Fitting an antibody to the SWIRM domain of rice SWI3C

A proline sits in a loop beside a helix on the target, the SWIRM domain of the rice SWI/SNF complex subunit SWI3C homolog. Aromatic rings from the starting antibody Fv rest against it.

Target sequence: HVVPKHSDWFSPGIVHRLERQVVPQFFSGKSPGNTPEKYMLLRNKVIAKYLENPSKRLAFAECQGLVANTAELYDLSRIVRFLDTWGIINYLASGSVHRG

Starting Fv: VH: QITLKESGPTLVKPTQTLTLTCTFSGFSLDSRFIGISWIRQPPGKALEWLALIRYRDKKYNNPSLKSRLTVTKDTSKNQVVLTMTNMDPVDTATYYCARGRYWYYFDYWGQGTLVTVSS VL: DIQMTQSPSSLSTSVGDRVTITCRASQGITALLAWYQQKPGKAPKLLIYEVTSLQSGVASRFSGSGSGTDFTFTISSLQPEDVATYFCQQGRRYNATFGQGTKLEIK

Co-folded model of the target and the binder:
């Protein structure tokens, strides 16, 4: 299971500067209920779901149950896309290399 | 099935170097989300994390002990080795190796080995 | 270095009782908190990770809650096999630290 070097900066215990651009309202201090802590919890829930079966690709549709209300689905989708793009999840998972 | 087992001396004299080996099976250290840590517990006291080794030989030592600790791995043998220099009676403890999911959620532990440091 | 302080240090209660143990971090730990059970002569066993998530194979009577610096571990109905020491652990910034533990006994 190969890990890409371009995502070596990632740590589950830290919110890296690159992550702040994914859902900026969590880091502004001006959006009630949207905090860096909430972002980190949601991000880590996505990763935990992926780690249930890391050989299989995790898609956004499979993550929708991680949020309680539809207002959070947009943020969730951005987080999933970010993690996927950087290879934090789904790197070399089945179906990732062969996607048309 | 996932297992870890500590091996090494159980009695060490003050000033000597302790070398412990963790032999593991059922998983690989090639994942970014898996690491092996060494953790010790003096009799009747709290657990103390010592060191972590993870993918691509990334290593982290407890800052209070960092100059005394070396952690290495041999993935061909499924082994992680801890070396701790200048042992002292206060280092008497049960030493564990543990698998960390996200490196810090220690979901599988070895049985531990008691290391006594005395003259 | 983040210090973890547990309360109480020991607790004696009856089978079927609800048990609550608290853990306070010296600074915010952003939900990187786990709870462990340790029986005499045995290695710790992970019960709860990420504040509220139950480890596979762990009974549903165990639960966790909290945020920021204050965290709570609960056993909804104490069973005889739950006699053990329980402790919290944070994993922020590659430097895991553990609470001192709470020894749980049955009257």
């Amino acid at each position: 299971h190969v890990v890409p070097k371009h995502s070596d900066w990632f740590s589950p215990g830290i919110v890296h500067r690159l992550e702040r651009q994914v859902v900026p309202q969590f880091f502004s201090g001006k959006s009630p209920g949207n905090t860096p802590e909430k972002y980190m919890l949601l991000r880590n829930k996505v990763i935990a779901k992926y780690l249930e079966n890391p050989s299989k690709r995790l898609a956004f549709a499979e993550c929708q149950g991680l949020v309680a209300n539809t207002a959070e689905l947009y943020d969730l989708s951005r987080i999933v896309r970010f993690l996927d793009t950087w290879g934090i999840i789904n790197y070399l998972a089945s179906g990732s290399v062969h996607r048309g | 099935q996932i297992t870890l087992k500590e091996s090494g001396p159980t009695l060490v004299k003050p000033t000597q170097t302790l070398t412990l080996t963790c032999t593991f099976s059922g998983f690989s250290l090639d994942s970014r989300f898996i690491g092996i840590s060494w953790i010790r517990q003096p009799p009747g006291k709290a657990l103390e994390w010592l060191a972590l080794i993870r993918y691509r030989d990334k290593k982290y030592n407890n800052p209070s002990l960092k100059s005394r600790l070396t952690v290495t791995k041999d993935t061909s043998k499924n082994q992680v080795v801890l070396t701790m220099t200048n042992m002292d009676p206060v280092d008497t403890a049960t030493y564990y190796c543990a698998r960390g999911r996200y490196w810090y959620y220690f979901d599988y532990w070895g049985q531990g080995t008691l290391v006594t440091v005395s003259s | 270095d983040i210090q973890m302080t547990q309360s109480p240090s020991s607790l004696s209660t009856s089978v079927g009782d609800r048990v609550t143990i608290t853990c306070r971090a010296s600074q915010g730990i952003t939900a990187l908190l786990a709870w462990y059970q340790q029986k005499p002569g045995k290695a710790p066993k992970l019960l709860i990770y990420e504040v509220t998530s139950l480890q596979s194979g762990v009974a549903s009577r165990f639960s966790g809650s909290g945020s920021g610096t204050d965290f709570t571990f609960t056993i909804s109905s104490l069973q005889p096999e739950d006699v053990a020491t329980y402790f919290c652990q944070q994993g922020r910034r590659y430097n895991a630290t553990f609470g001192q533990g709470t020894k749980l006994e049955i009257k």

All structures and effects on binding described here are computed predictions, not laboratory measurements. Numbering runs sequentially along each chain. Antibody residues are marked heavy-chain or light-chain, and unmarked ones belong to the target. Each candidate is built on and compared with the incumbent, the best design so far.

Heavy-chain Arg56, in CDR-H2, forms a salt bridge with Asp8, while light-chain Thr30, in CDR-L1, touches Met40. What follows from heavy-chain Arg56Asp with light-chain Thr30Phe? Predicted binding is reduced. No reliable pose emerges, so neither the charge reversal nor the added bulk can be singled out.

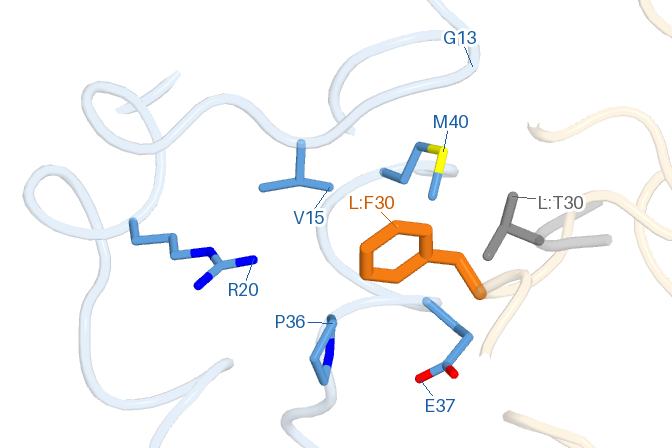
Light-chain Thr30Phe near Pro36, Glu37 and Met40, with the old side chain gray, the new one orange and target residues blue. These views use one predicted model apiece and draw its polar contacts as dashes; the description keeps to bonds found in a majority of the models.

Light-chain Leu32 rests on Gly13. What if light-chain Leu32Asp accompanies light-chain Thr30Ile, beside Met40? The pair is expected to reduce affinity. A carboxylate may be costly where a hydrocarbon sat, but the pose is too uncertain to tell.

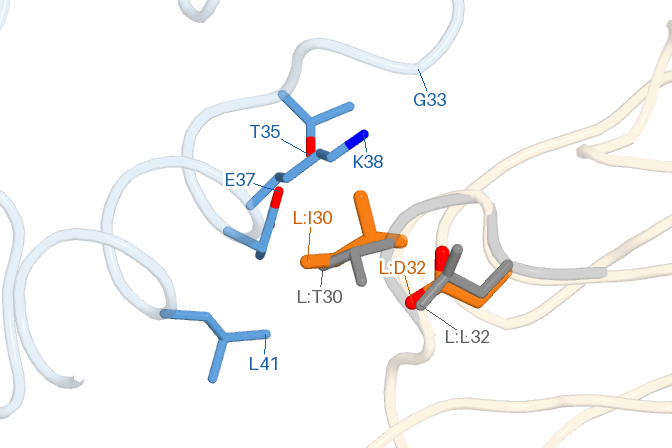
Light-chain Thr30Ile and Leu32Asp near Glu37, Lys38 and Leu41, with the old binder overlaid on the new pose.

How do heavy-chain Arg56Lys and light-chain Thr30Ser and Leu32Thr fare at those same contacts with Asp8, Met40 and Gly13? Again predicted binding is reduced, although the positive charge is kept. The antibody cannot be placed with confidence, leaving the cause open.

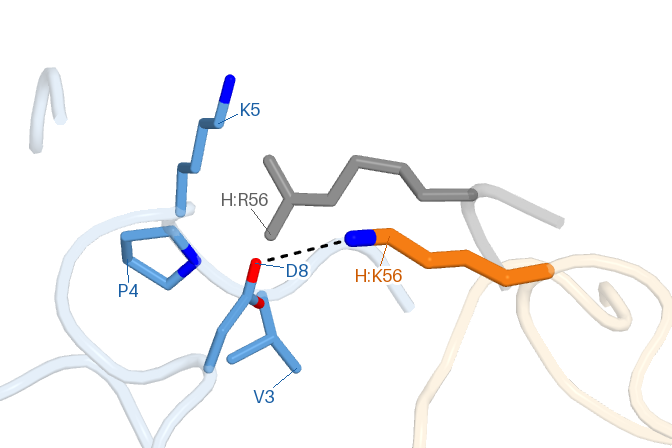
Heavy-chain Arg56Lys beside Val3, Lys5 and Asp8.

Heavy-chain Phe33, in CDR-H1, lies against Phe10, Ile47, Leu51 and Ile88. Heavy-chain Tyr102, in CDR-H3, spans Pro12, Ile47 and Leu51, and light-chain Tyr94 grazes Ser11. What comes of heavy-chain Phe33Trp and Tyr102Phe with light-chain Tyr94Phe? Predicted binding is essentially unchanged. The pose shifts, but both heavy-chain rings stay on the hydrophobic patch, perhaps trading one fit for an equivalent one.

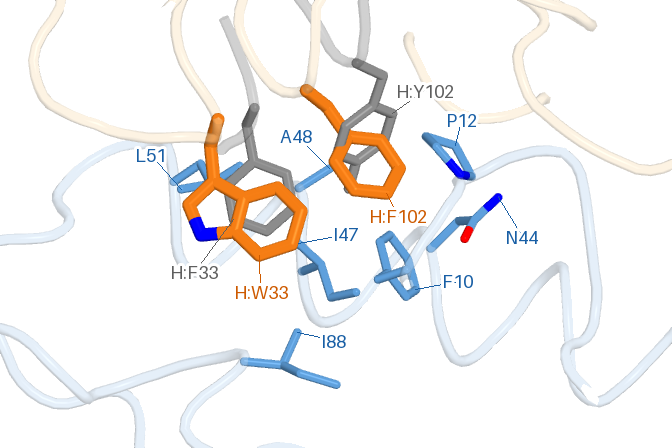
Heavy-chain Tyr102Phe and Phe33Trp among Phe10, Pro12, Ile47, Leu51 and Ile88.

Heavy-chain Trp103 covers Ser11 and Pro12, heavy-chain Asp30 skims His1 and Val3, and light-chain Arg92 just reaches Gly13. Do heavy-chain Asp30Thr and Trp103Phe with light-chain Arg92Gln make a difference? Expected affinity stays about level. The smaller ring keeps both loop contacts, suggesting that the full indole is dispensable.

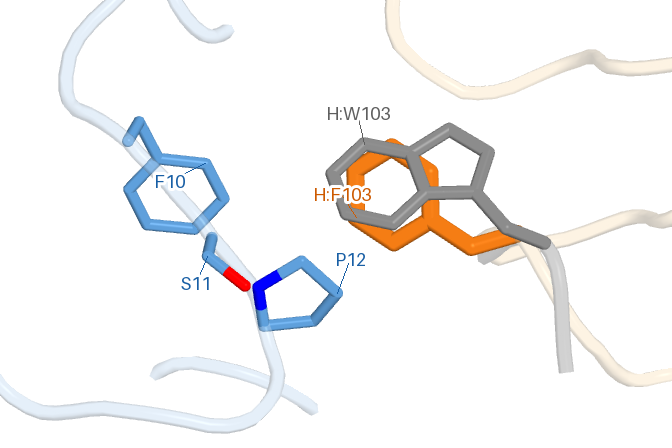
Heavy-chain Trp103Phe beside Phe10, Ser11 and Pro12.

Heavy-chain Tyr102 also hydrogen-bonds to the backbone of Asn44 and Ala48. What does heavy-chain Tyr102Phe do alone? It is expected to enhance affinity slightly, and this candidate becomes the incumbent. The hydrogen bonds go, but the ring keeps Pro12, Ile47 and Leu51 and now lies against Asn44. In such nonpolar surroundings, the hydroxyl's bonds probably do not repay the cost of stripping away its water.

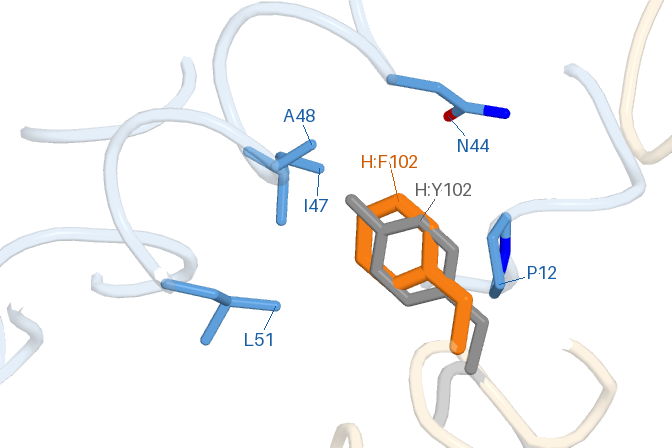
Heavy-chain Tyr102Phe among Pro12, Asn44, Ile47, Ala48 and Leu51.

What about heavy-chain Ser31Thr, at the fringe of Val3, with light-chain Leu32Gln, at Gly13, and light-chain Gln55Arg, outside the contact surface? Predicted binding is reduced. With no dependable pose, there are no contacts to explain why.

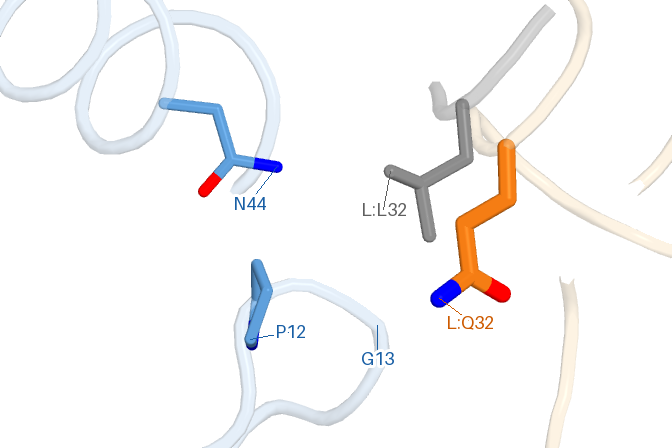
Light-chain Leu32Gln near Pro12, Gly13 and Asn44.

In the incumbent, light-chain Thr30 touches Glu37, and heavy-chain Trp103 still covers Ser11 and Pro12. How does heavy-chain Trp103Thr combine with light-chain Thr30Phe and Gln55Arg? Predicted binding is slightly improved, and all three carry forward. The new phenylalanine reaches both Glu37 and Met40, the threonine retains Pro12, and the new arginine makes no lasting contact. Light-chain Arg92 also gains a hydrogen bond to the Gly13 backbone. Packing a ring against methionine plausibly helps, though its share is not isolated.

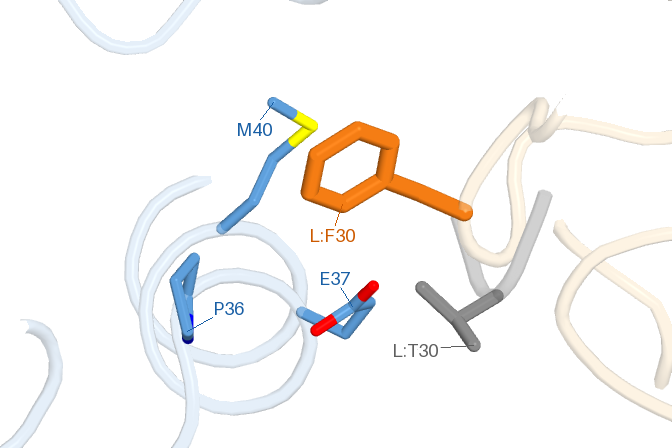
Light-chain Thr30Phe beside Pro36, Glu37 and Met40.

Heavy-chain Phe33 now touches Ile47, Leu51 and Ile88, heavy-chain Tyr105 has no steady partner, and light-chain Leu32 only brushes the target. Where do heavy-chain Phe33Trp and Tyr105Lys with light-chain Leu32Gln lead? They leave predicted binding about the same. The indole adds Phe10 and Pro12 and the glutamine meets Met40, but the hydrogen bond to Gly13 disappears, so gains and losses may cancel.

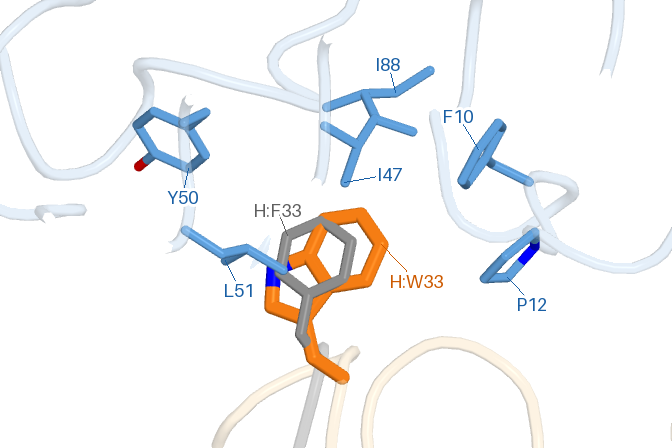
Heavy-chain Phe33Trp among Phe10, Pro12, Ile47, Leu51 and Ile88.

Heavy-chain Ile34 makes no steady target contact, nor do light-chain Val51 and Thr52 in CDR-L2. What happens with heavy-chain Ile34Ala and light-chain Val51Leu and Thr52Asp? The set is expected to enhance affinity slightly and is kept. The leucine reaches Leu41, the aspartate forms a salt bridge with Lys45, and light-chain Glu50 and Ser53 gain hydrogen bonds to that lysine. The alanine stays out of contact. Longer reach and complementary charge along the helix seem the likeliest contributors.

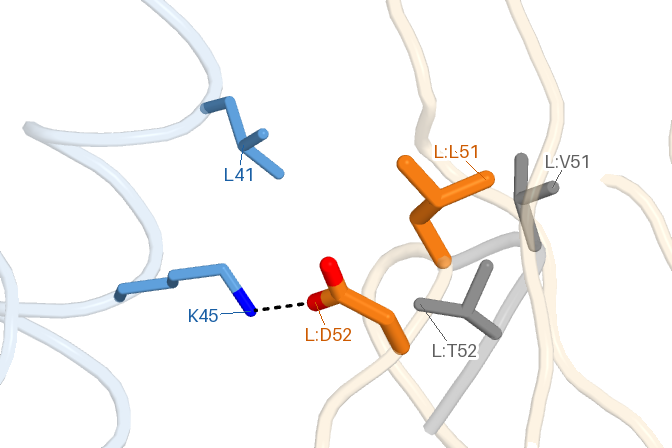
Light-chain Thr52Asp and Val51Leu beside Leu41 and Lys45.

Heavy-chain Thr103 now only grazes Pro12 and Asn44. What is the effect of heavy-chain Thr103Lys? Predicted binding is reduced. The lysine lies against both residues and hydrogen-bonds to the Pro12 backbone, but it also brings its positive charge close to Arg43. Repulsion probably outweighs the added contact.

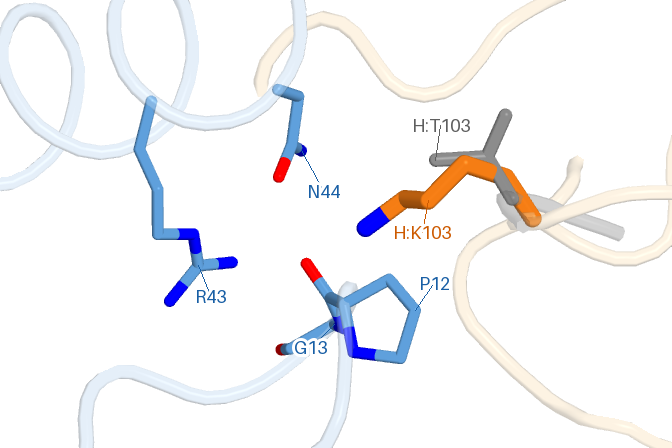
Heavy-chain Thr103Lys near Pro12, Gly13, Arg43 and Asn44.

And light-chain Asp52Trp, which puts a large ring in place of the acid paired with Lys45? This edit is expected to reduce affinity. The indole rests on the lysine, but the salt bridge and the neighboring hydrogen bonds to it vanish. Lys45 appears better served by an opposite charge than by a broad surface.

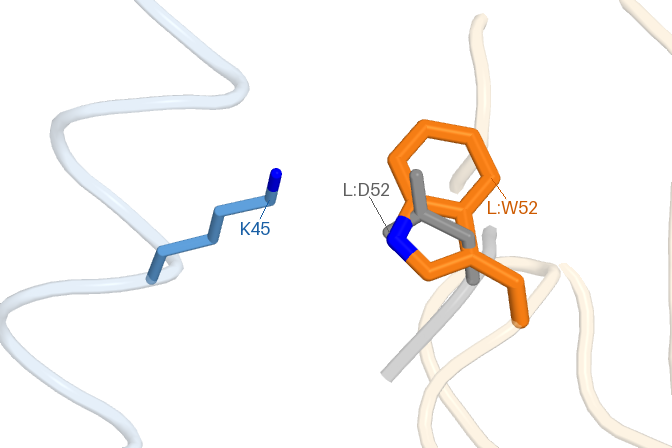
Light-chain Asp52Trp beside Lys45.

Heavy-chain Arg56 pairs with Asp8, heavy-chain Arg101 leans on Leu51, and light-chain Glu50 engages Asn44 and Lys45. How do heavy-chain Arg56Asp and Arg101Lys with light-chain Glu50Phe compare? Predicted binding hardly moves. The aspartate loses hold of the target, the lysine keeps Leu51, and the phenylalanine covers Asn44 and Ala48. Either the Asp8 bridge matters little or new contacts offset its loss.

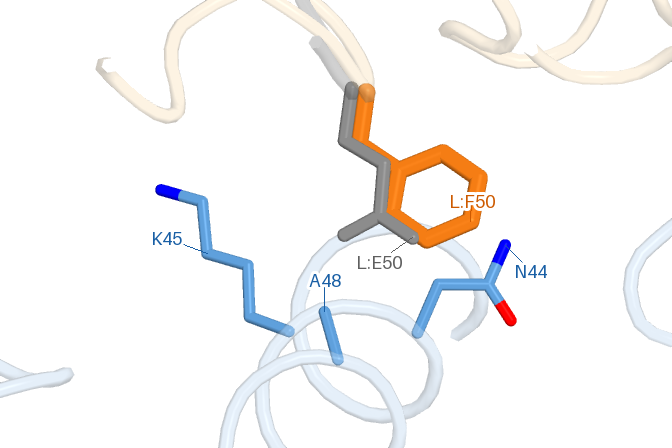
Light-chain Glu50Phe beside Asn44, Lys45 and Ala48.

What if heavy-chain Arg56Asp, at Lys5 and Asp8, comes instead with light-chain Gly91His, at a CDR-L3 position lacking steady contact? Expected affinity is again about unchanged. The aspartate touches His1, and the new histidine finds no partner. This strengthens the inference that the Asp8 bridge is optional in this incumbent.

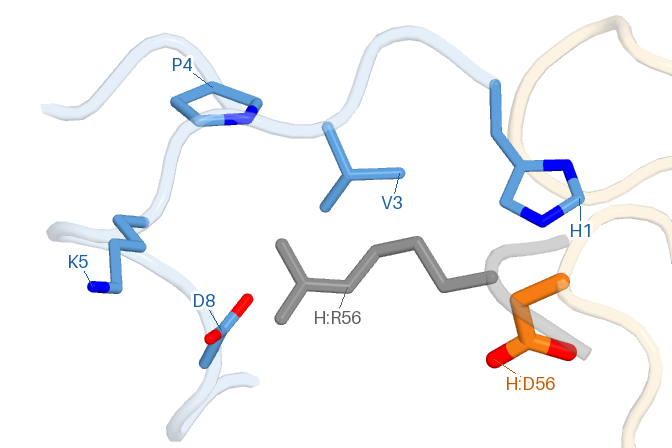
Heavy-chain Arg56Asp near His1, Val3, Lys5 and Asp8.

Heavy-chain Asp30 skims Val3, light-chain Glu50 meets Asn44 and Lys45, and light-chain Leu51 touches Leu41. What results from heavy-chain Asp30Val with light-chain Glu50Gln and Leu51Trp? There is little change in predicted binding. The valine stays peripheral, the glutamine hydrogen-bonds to the Asn44 backbone, and the tryptophan lies on Lys45 instead of Leu41. These look like even exchanges.

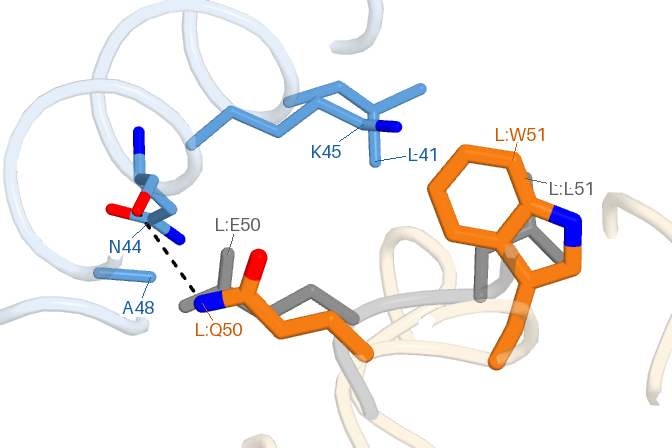
Light-chain Glu50Gln and Leu51Trp along Leu41, Asn44, Lys45 and Ala48.

With heavy-chain Phe33 against Phe10, Ile47, Leu51 and Ile88, and light-chain Ala31 brushing Glu37 and Leu41, what do heavy-chain Phe33Trp and light-chain Ala31Gly bring? Predicted binding is slightly improved, giving a new incumbent. The indole touches only Phe10 and Ile88, and the glycine grazes Leu41. Elsewhere, heavy-chain Phe102 gains Ser11 and light-chain Leu32 gains Met40, while hydrogen bonds to Lys45 are lost. A small resettling may be responsible, since earlier candidates with this tryptophan show no predicted gain.

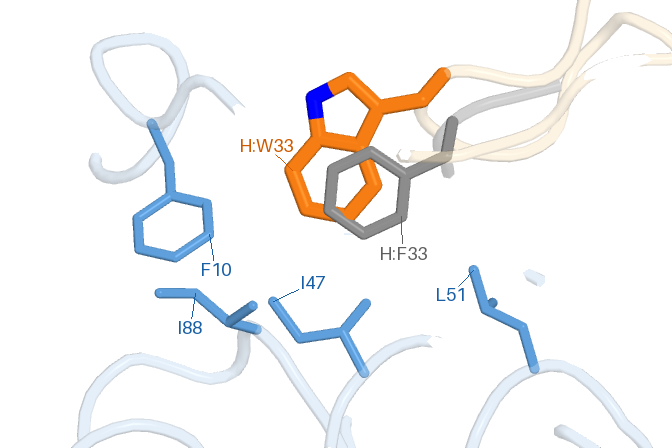
Heavy-chain Phe33Trp among Phe10, Ile47, Leu51 and Ile88.

Heavy-chain Arg32 touches Val3 and hydrogen-bonds to Ser7, heavy-chain Phe102 spans loop and helix, and light-chain Asp52 pairs with Lys45. How do heavy-chain Arg32Asn and Phe102Val with light-chain Asp52Gln fare? Predicted binding is greatly reduced, and no trustworthy pose remains. Losing the central ring along with two charged side chains plausibly removes too much, though the blame cannot be divided.

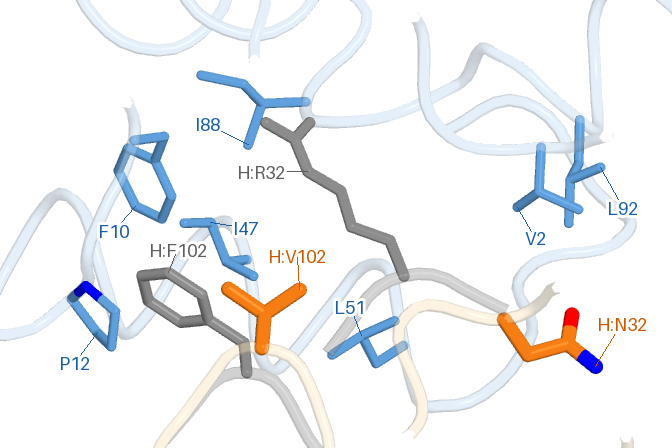
Heavy-chain Phe102Val and Arg32Asn with Phe10, Pro12, Ile47, Leu51 and Ile88.

Light-chain Arg92 lies against Gly13 and hydrogen-bonds to its backbone. Does light-chain Arg92Lys matter? It is expected to enhance affinity, and it is kept. The lysine preserves the hydrogen bond without the packing, and heavy-chain Trp33 gains Leu51. A slimmer charged tip may suit this loop, but the contacts do not clearly explain the gain.

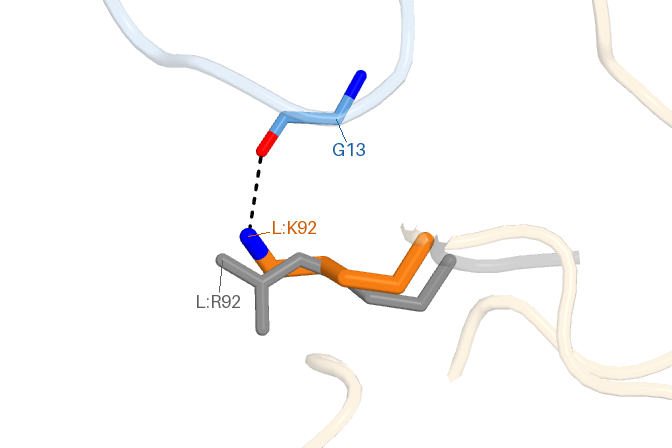
Light-chain Arg92Lys beside Gly13.

That candidate is the best overall, with predicted binding greatly improved over the start and an interface modelled with moderate confidence. It carries heavy-chain Phe33Trp, Ile34Ala, Tyr102Phe and Trp103Thr, and light-chain Thr30Phe, Ala31Gly, Val51Leu, Thr52Asp, Gln55Arg and Arg92Lys.

Final Fv: VH: QITLKESGPTLVKPTQTLTLTCTFSGFSLDSRWAGISWIRQPPGKALEWLALIRYRDKKYNNPSLKSRLTVTKDTSKNQVVLTMTNMDPVDTATYYCARGRFTYYFDYWGQGTLVTVSS VL: DIQMTQSPSSLSTSVGDRVTITCRASQGIFGLLAWYQQKPGKAPKLLIYELDSLRSGVASRFSGSGSGTDFTFTISSLQPEDVATYFCQQGKRYNATFGQGTKLEIK

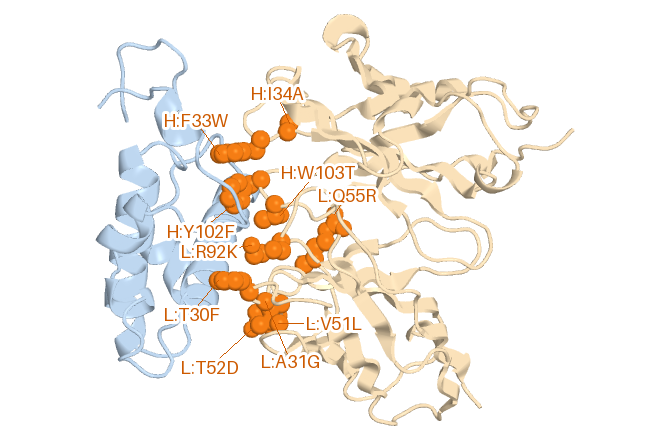
The final complex, with the target pale blue, the binder pale orange and side chains that differ from the start as orange spheres.

What, then, does this target want? The predictions favor a nonpolar ring at heavy-chain 102, set between the Pro12 loop and the helix bearing Asn44 and Ile47, with phenylalanine slightly ahead of tyrosine. They favor aspartate at light-chain 52 to pair with Lys45, and lysine at light-chain 92 to bond with the Gly13 backbone. Single edits support each of these choices. Combined edits point, less firmly, to aromatic rings at heavy-chain 33 near Leu51 and light-chain 30 over Met40, and to leucine at light-chain 51 against Leu41.

Heavy-chain 56 and light-chain 50 appear tolerant in the later designs. The predictions argue against a positive charge at heavy-chain 103 near Arg43, against trading the partner of Lys45 for bulk, and against shrinking the central ring while removing charged contacts. Polar replacements at light-chain 32 also call for caution, since no candidate carrying one improves predicted binding, although none tests that edit alone.